# Remodelling a three-helix minibinder against a putative pre-16S rRNA nuclease

The target is a putative pre-16S rRNA nuclease from Pseudomonadota, a protein expected to help mature ribosomal RNA; the chain shown may be one domain of it. The binder is a minibinder of 91 residues.

Target sequence: MNTLLGFDFGERRIGVATGQTRTRTATALTTLTWGPEAPLPWDRIAALIREWQPDALVVGLPLHGDGTESTMAARVRRFARQLAGRFRRPVHFVDEYLTSWAAERSGARGARIDAEAARLLLQDWLDRQA

Starting binder sequence: MLTFKEVIRLLKERRFSAEDIDLDAVYFLAGELSDEIEDKDAFFDRLDDLADEVEDAKSESPEKLEAAVNKIMDFINKTAKEILKELPENQ

Predicted complex (target, then binder):
């Protein structure tokens, strides 16, 4: 396992990051957006997977502070299932606690919906593999 | 990776009741079938719509859930049968 893609799945935006297991480093890549009535941009996700050839995918799973799953978590699990079927890569979850970690970064609005949020969750996953 | 024969065997051996439907398993089997499908995007777009009907039906009624599950499983089984018809015997 060398290269990863990380996804911060949101209602209308998906943050994307790349990661390298050898260096344990995540890098923000892009943010995918789509209109309220448009489907998920599967063609753009496929292009990223074709370009980066990830060995695995990492998806943030939004949890409440007590560890229970938020209402968004069902949508995230749906997205992960779609990724697994379409691209046939292992999909891993990283727990995202919505109250404690975002507060430490001071930019919760920006961090939740852009490529930097994906970088942070992927970096967290990489750090836990040590 | 499973061979096509192994995928077909798993479809025949697994019985998906409406209450016990495992969409992760359905998507795994669909992924294996997709190697033999030319228009993968159309295939997965349809699968996604059918899976959404199953998820929506879970909160509606047992009858609607059964109908949605039959619909997605019919789609998977029909796809597998079409692929089998196009493969050489003993492949």

The structures were modelled and every change in binding was predicted, not measured.

The site is strongly basic. Arg78, Arg81, Gln82, Gly85 and Arg86 of the target lie in helices, with Trp42 also nearby, and Arg88 sits in a loop. The starting binder met this surface with its second and third helices. From helix 2, Leu23 and Tyr27 lay against Arg81, with Tyr27 also reaching Gln82 and Gly85. Asp24 formed a salt bridge with Arg81, Glu32 and Asp35 did so with Arg88, and the backbone of Gly31 hydrogen-bonded to Arg88. From helix 3, Phe44 covered Gly85 and Arg86, Asp45 and Asp48 paired with Arg86, and Asp52 paired with Arg78.

Each trial below changed the best design so far, called the parent. A mutation was carried forward only if it was predicted to improve on that parent; otherwise the next trial returned to the same parent.

## Trial 1: phenylalanine 44 to methionine

Phe44, on the binder's helix 3, rested its aromatic ring against the target's Gly85 and Arg86. Methionine is also nonpolar, but flexible and without a ring. Predicted affinity fell sharply, and the parent was kept. Met44 still touched both target residues, so contact alone was not enough; the likely loss is the flat, rigid aromatic surface.

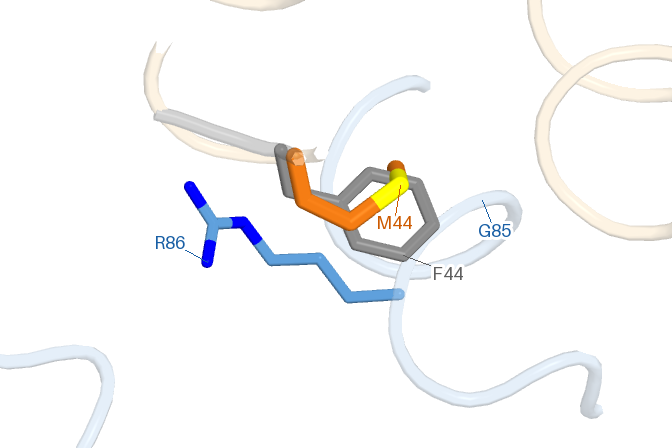
Close-up of phenylalanine 44 to methionine, with the old side chain in gray, the new one in orange and target residues Gly85 and Arg86 in blue. Here and below, any dashes link polar atoms that lie close in one sampled model; a bond that most other predictions lack is treated as absent in the text.

## Trial 2: aspartate 24 to serine

On helix 2, the binder's Asp24 formed a salt bridge with the target's Arg81. Serine is small and polar but carries no charge. The mutation was predicted to weaken binding, and Asp24 stayed. Ser24 made only marginal contact with Arg81, which suggests that the lost charge pairing mattered.

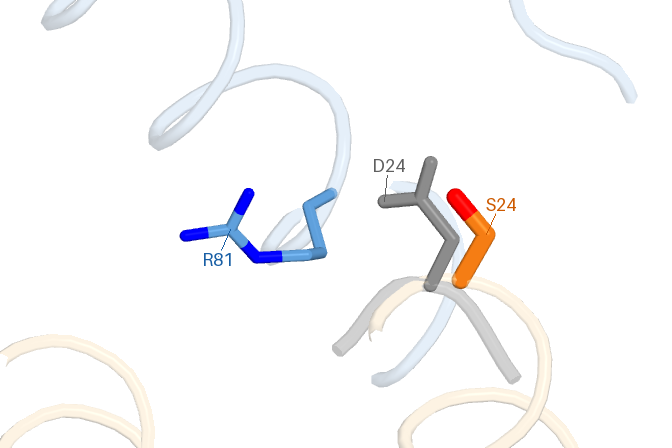
Close-up of aspartate 24 to serine, with target residue Arg81.

## Trial 3: phenylalanine 44 to glutamate

This trial returned to Phe44 and its contacts with Gly85 and Arg86, now replacing the ring with an acid. With arginines all around, a negative charge might seem welcome. The design was nonetheless predicted to bind far worse and was dropped. The model no longer placed the binder reliably, so there are no new contacts to interpret. A charge near Arg86 probably could not stand in for the ring's nonpolar surface.

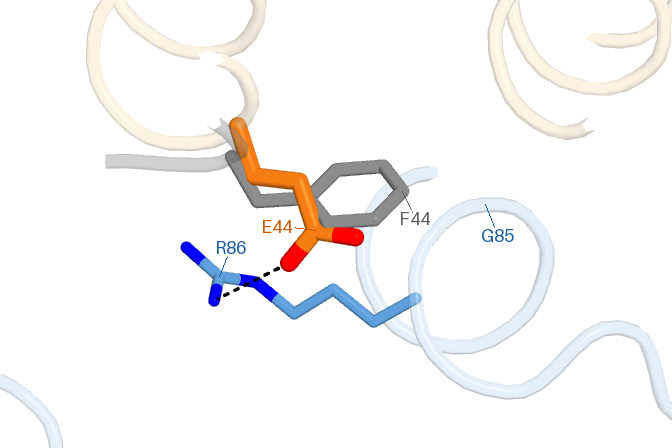
Close-up of phenylalanine 44 to glutamate, with target residues Gly85 and Arg86.

## Trial 4: phenylalanine 44 to lysine

At the same position, lysine put a long, positively charged chain where the ring had covered Gly85 and Arg86. Predicted binding was greatly reduced, and Phe44 remained. Again the modelled complex was too uncertain to yield contacts. Besides removing the ring, lysine brings a positive charge toward a basic surface, where repulsion would be expected.

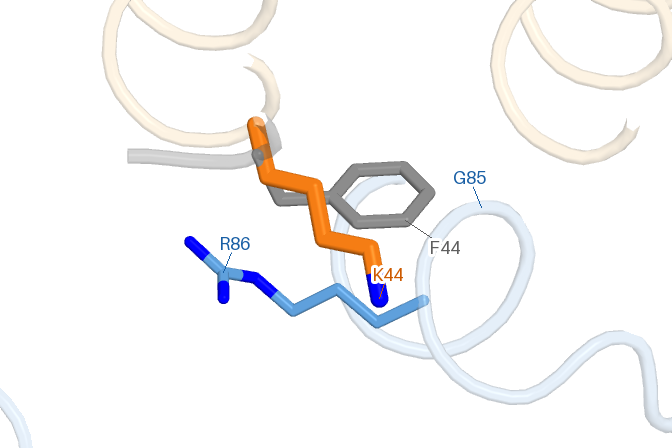
Close-up of phenylalanine 44 to lysine, with target residues Gly85 and Arg86.

## Trial 5: aspartate 52 to asparagine

Asp52, farther along helix 3, formed a salt bridge with the target's Arg78. Asparagine has nearly the same size and shape but is neutral, so the swap chiefly tests charge. It was predicted to be deleterious, and the parent was unchanged. Asn52 kept little more than a glancing contact with Arg78, consistent with the negative charge being what held the pair together.

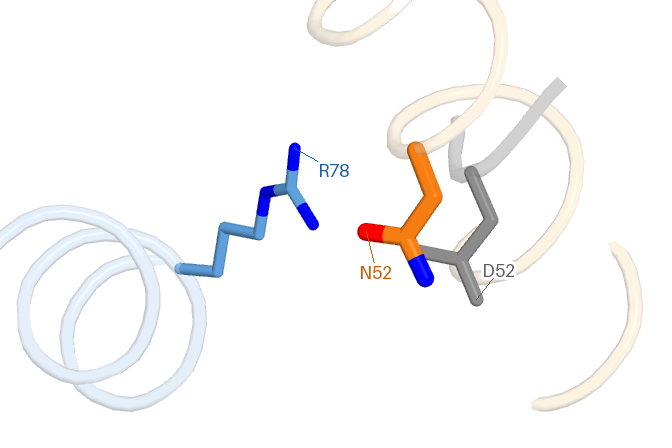
Close-up of aspartate 52 to asparagine, with target residue Arg78.

## Trial 6: tyrosine 27 to methionine

Tyr27, on helix 2, lay across the target's Arg81, Gln82 and Gly85. Methionine offers a nonpolar chain but neither a ring nor a hydroxyl. Predicted affinity dropped steeply, and Tyr27 was retained. No dependable placement of the binder emerged, so the contacts cannot show what replaced the tyrosine. The loss of its aromatic surface is a reasonable suspect.

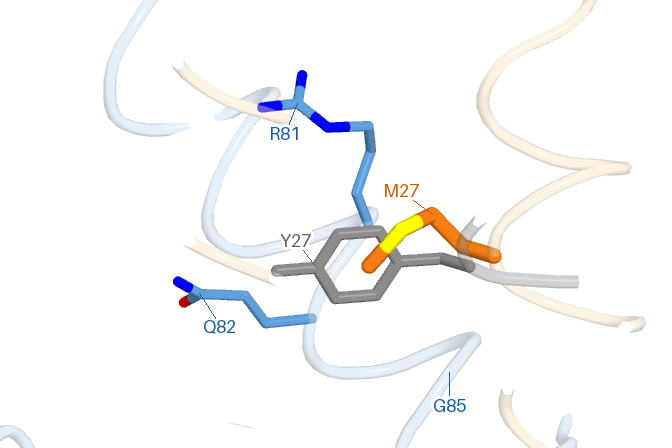
Close-up of tyrosine 27 to methionine, with target residues Arg81, Gln82 and Gly85.

## Trial 7: leucine 23 to isoleucine

Leu23, near the start of helix 2, rested on the target's Arg81. Isoleucine is equally nonpolar but branches closer to the backbone. The change was predicted to be essentially neutral and was not carried forward. Ile23 largely lost touch with Arg81, and Asp45 and Asp48 gave up their salt bridges with Arg86. Meanwhile, Phe28 reached Arg88 and Phe44 reached Gln82. These gains and losses may roughly cancel.

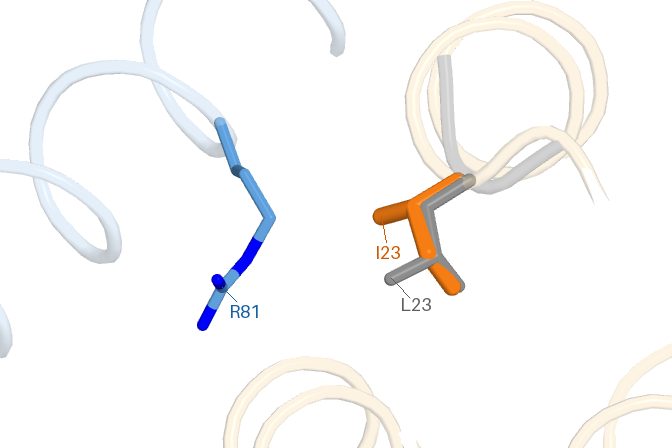
Close-up of leucine 23 to isoleucine, with the old binder laid onto the new pose and target residue Arg81 shown.

## Trial 8: aspartate 48 to valine

Asp48, on helix 3, lay against the target's Gln82 and formed a salt bridge with Arg86. Valine swaps the acid for a compact nonpolar group. Binding was predicted to be much weaker, and the parent stood. Val48 touched Arg78, Arg81 and Gln82, while Asp49 and Asp52 formed new salt bridges with Arg78 and Arg81. Those gains did not rescue the design, perhaps because valine can neither pair with the arginines nor hydrogen-bond to Gln82 through its side chain.

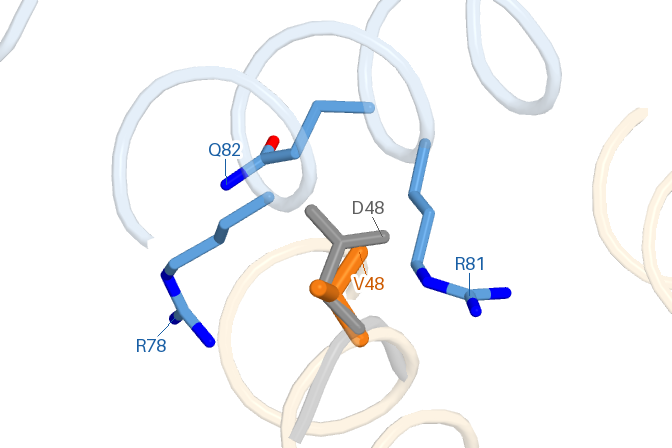
Close-up of aspartate 48 to valine, with the old binder laid onto the new pose and target residues Arg78, Arg81 and Gln82 shown.

## Trial 9: glutamate 32 to aspartate

Glu32, on helix 2, formed a salt bridge with Arg88 in the target's loop. Aspartate keeps the charge on a side chain one carbon shorter. Predicted binding was reduced, so Glu32 stayed. Asp32 still paired with Arg88, but the salt bridges from Asp45 and Asp48 to Arg86 disappeared, while Asp52 gained one with Arg81. The shorter reach may have cost something by shifting how the helices sat.

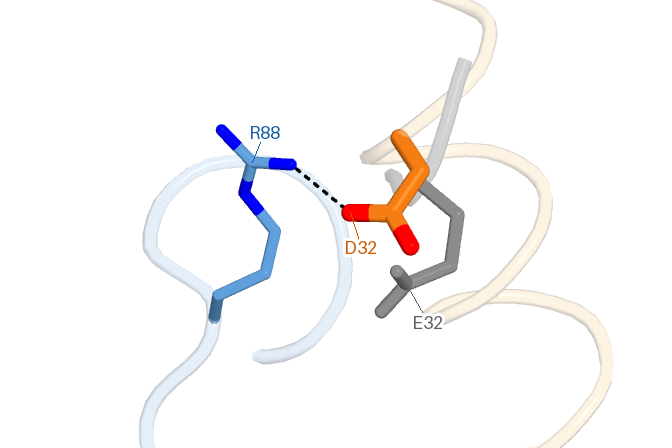
Close-up of glutamate 32 to aspartate, with target residue Arg88.

## Trial 10: phenylalanine 44 to glutamine

Here Phe44, still covering Gly85 and Arg86, gave way to glutamine, which is polar, flexible and uncharged. The result was predicted to bind far worse than the parent, which was kept. As with glutamate and lysine, the model settled on no trustworthy arrangement. Since glutamine is neutral, charge cannot be the whole problem at this position; the missing aromatic ring is the simpler explanation.

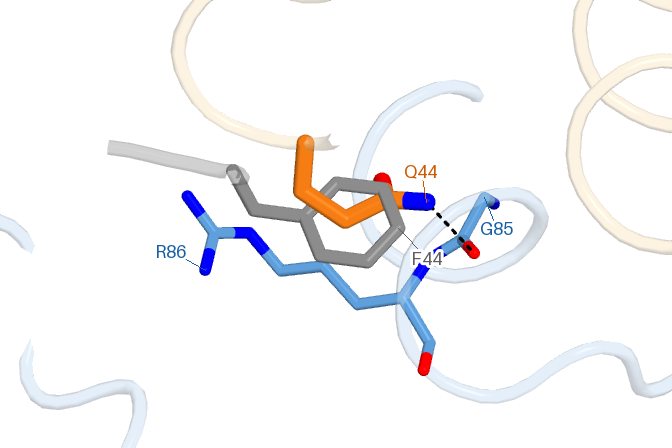
Close-up of phenylalanine 44 to glutamine, with target residues Gly85 and Arg86.

## Trial 11: phenylalanine 28 to arginine

Phe28, next to Tyr27 on helix 2, had no steady contact with the target. Arginine replaced its nonpolar ring with a long, positively charged chain. This mutation was predicted to strengthen binding, and Arg28 was carried forward into the new parent. Arg28 made no steady contact either, so the interface does not explain the gain.

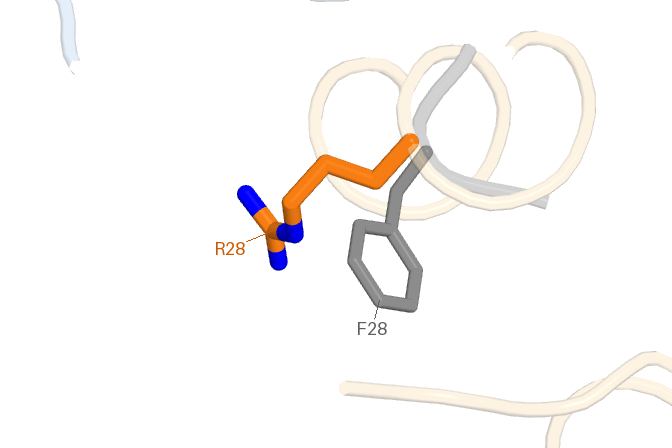
Close-up of phenylalanine 28 to arginine, with no target residue close enough to be drawn.

## Trial 12: aspartate 48 to serine

In the parent carrying Arg28, Asp48 touched and hydrogen-bonded to the target's Gln82 and formed a salt bridge with Arg86. Serine is smaller and neutral but still polar. Predicted affinity rose, and Ser48 joined Arg28 in the parent. Ser48 kept a hydrogen bond to Gln82 and touched Arg78, while neighbouring Asp49 formed a salt bridge with Arg78. Leu23 lost its contact with Arg81, and Asp45 exchanged its salt bridge with Arg86 for a hydrogen bond to Gln82. A small polar residue may suit this spot because it keeps the hydrogen bond while neighbouring acids supply the charge.

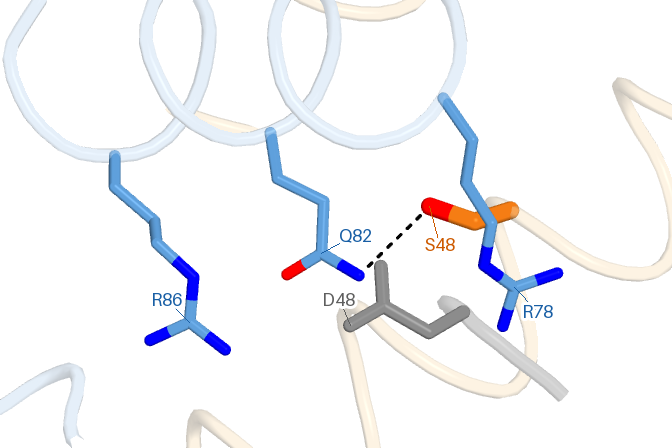
Close-up of aspartate 48 to serine, with target residues Arg78, Gln82 and Arg86.

## Trial 13: aspartate 24 to leucine

With the binder's pose slightly altered, Asp24 no longer had a steady contact with the target. Leucine made the position larger and nonpolar. It was predicted to be deleterious, and Asp24 was kept. Leu24 lay against Ala80, Arg81 and Val91, and Leu23, Tyr27 and Arg28 also gained contacts. More contact therefore did not mean better predicted binding; losing a negative charge close to Arg81 may have outweighed it.

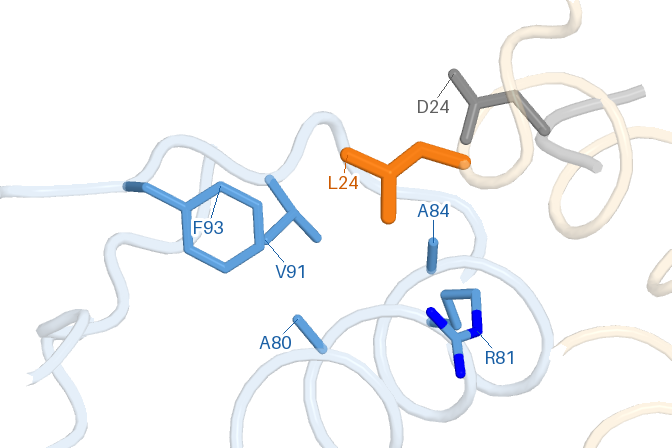
Close-up of aspartate 24 to leucine, with target residues Ala80, Arg81, Ala84, Val91 and Phe93.

## Trial 14: serine 59 to lysine

Ser59 lies late in helix 3 and had no steady contact with the target. Lysine added length and a positive charge. Predicted binding was practically unchanged, and serine was retained. Lys59 also stayed clear of the target, which fits a position outside the interface.

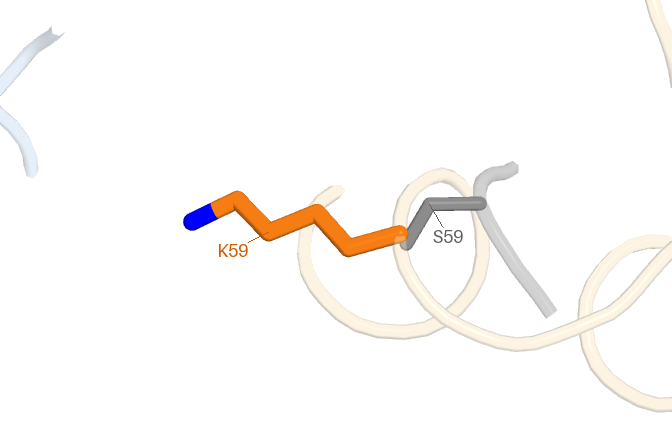
Close-up of serine 59 to lysine, with no target residue close enough to be drawn.

## Trial 15: tyrosine 27 to phenylalanine

In this parent, Tyr27 lay against the target's Arg81 and Gly85. Phenylalanine keeps the ring and removes only the hydroxyl. The mutant was predicted to bind worse, so Tyr27 remained. Phe27 still covered Arg81 but lost Gly85, even as Leu23 regained Arg81. The ring alone was apparently insufficient, and the hydroxyl seems to contribute.

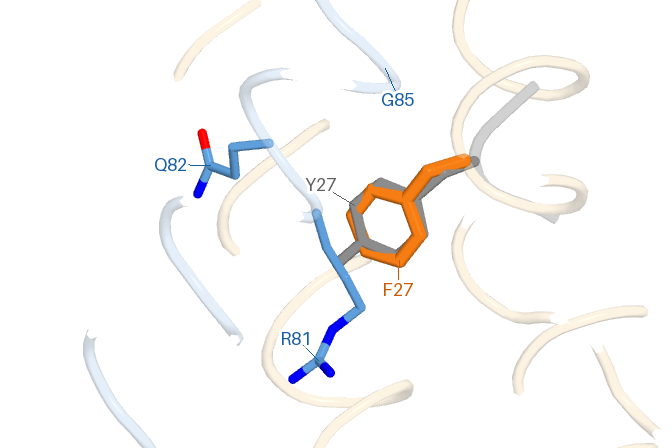
Close-up of tyrosine 27 to phenylalanine, with target residues Arg81, Gln82 and Gly85.

## Trial 16: methionine 1 to glycine

Met1 begins the chain in a loop and had no steady contact with the target. Glycine removed its side chain altogether. The model predicted no meaningful change in affinity, and Met1 was kept. Gly1 made no steady contact either, as expected for a residue away from the interface.

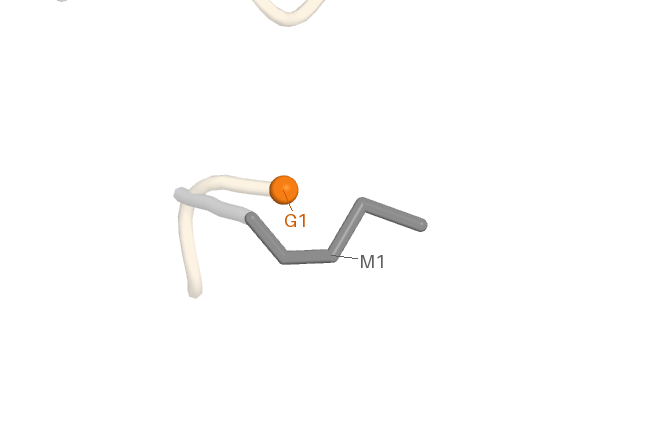
Close-up of methionine 1 to glycine, with no target residue close enough to be drawn.

## Trial 17: serine 48 to threonine

Ser48 touched the target's Arg78 and hydrogen-bonded to Gln82. Threonine keeps the hydroxyl and adds a methyl group. This was predicted to weaken binding, and serine was kept. Thr48 preserved both contacts, and Asp52 additionally touched Arg78, so the contacts do not account for the loss. The extra bulk may be poorly tolerated.

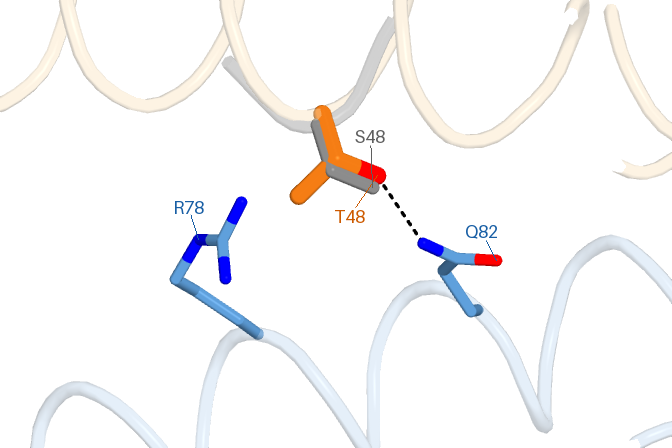
Close-up of serine 48 to threonine, with target residues Arg78 and Gln82.

## Trial 18: aspartate 45 to asparagine

Asp45, on helix 3, hydrogen-bonded to the target's Gln82 in this parent. Asparagine is similar in size but uncharged. It was predicted to be neutral, and Asp45 stayed. Asn45 kept the hydrogen bond to Gln82, and its backbone formed another to Arg78. With no salt bridge from Asp45 to lose in this parent, the charge may matter little here.

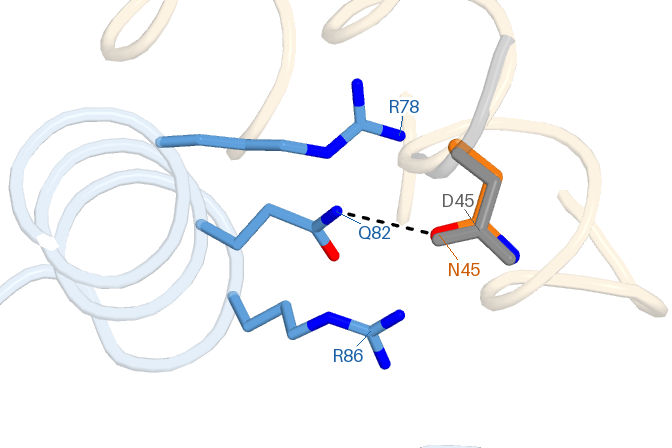
Close-up of aspartate 45 to asparagine, with target residues Arg78, Gln82 and Arg86.

## Trial 19: isoleucine 21 to valine

Ile21 sits in the loop before helix 2 and had no steady contact with the target. Valine is nonpolar too, but one carbon smaller. Predicted affinity was about the same, and the parent was not replaced. Val21 remained out of contact, although Asp52 gained a salt bridge with Arg81. That gain brought no clear predicted benefit.

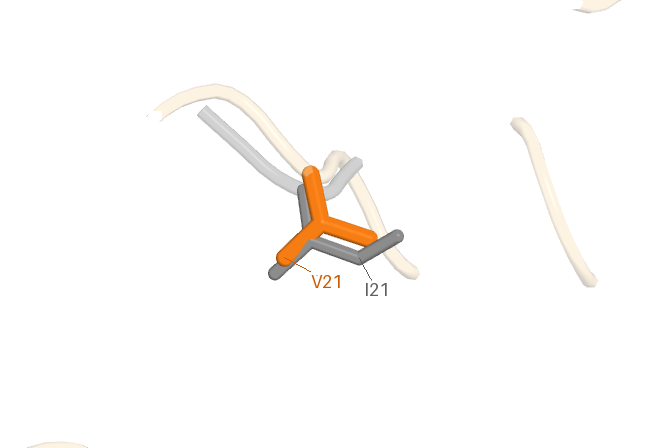
Close-up of isoleucine 21 to valine, with no target residue close enough to be drawn.

## The final design

The best design was the parent from trial 12, the starting binder with Arg28 and Ser48.

Final binder sequence: MLTFKEVIRLLKERRFSAEDIDLDAVYRLAGELSDEIEDKDAFFDRLSDLADEVEDAKSESPEKLEAAVNKIMDFINKTAKEILKELPENQ

It was predicted to bind far better than the starting design, each mutation having improved its own parent. In the modelled complex, Phe44 covers Gln82, Gly85 and Arg86, while Tyr27 covers Arg81 and Gly85. Ser48 and Asp45 hydrogen-bond to Gln82. Around them, Asp49 and Asp52 pair with Arg78, Glu55 with Arg81, Asp41 with Arg86, and Asp35 with Arg88.

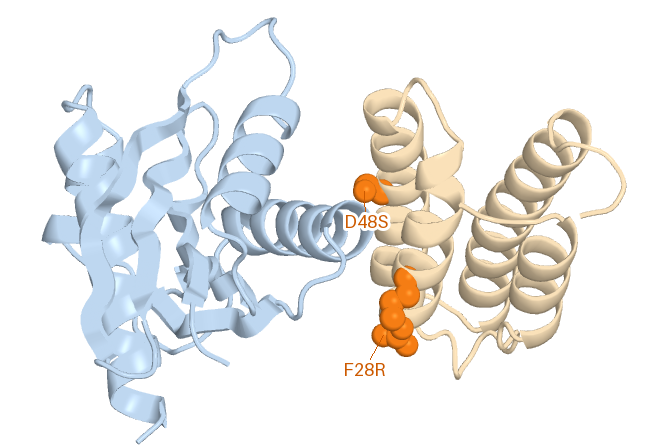
The whole final complex, with the target in pale blue, the binder in pale orange and the side chains that differ from the start as orange spheres.

## What this target wants from a binder

The predictions favor two aromatic anchors set among acidic side chains. Position 44 calls for phenylalanine over Gly85 and Arg86: methionine, glutamate, lysine and glutamine were all predicted to be far worse. Position 27 calls for tyrosine, since phenylalanine was predicted to be worse and methionine much worse.

The target's arginines favor negative charge, but not equally everywhere. Aspartate is preferred at 52, facing Arg78, and at 24, near Arg81, where both serine and leucine were predicted to weaken binding. Glutamate is preferred over the shorter aspartate at 32, although that was tested only in the starting design. At 45, asparagine did as well as aspartate. Asp35, Asp41, Asp49 and Glu55 make salt bridges in the final model, but were never varied.

Position 48, beside Gln82, favors a small polar side chain: serine was predicted to be better than aspartate and threonine, while valine did badly against aspartate. Arginine at 28 is favored over phenylalanine for reasons the contacts do not reveal. Changes at 1, 21 and 59, away from the interface, made little predicted difference, as did isoleucine at 23.

The choices to avoid are replacing the aromatic anchors, neutralizing the acids at 24 and 52, and placing a nonpolar residue at 48. Nor should added contacts be taken as proof of improvement: leucine at 24 and valine at 48 both gained some, yet were predicted to bind worse.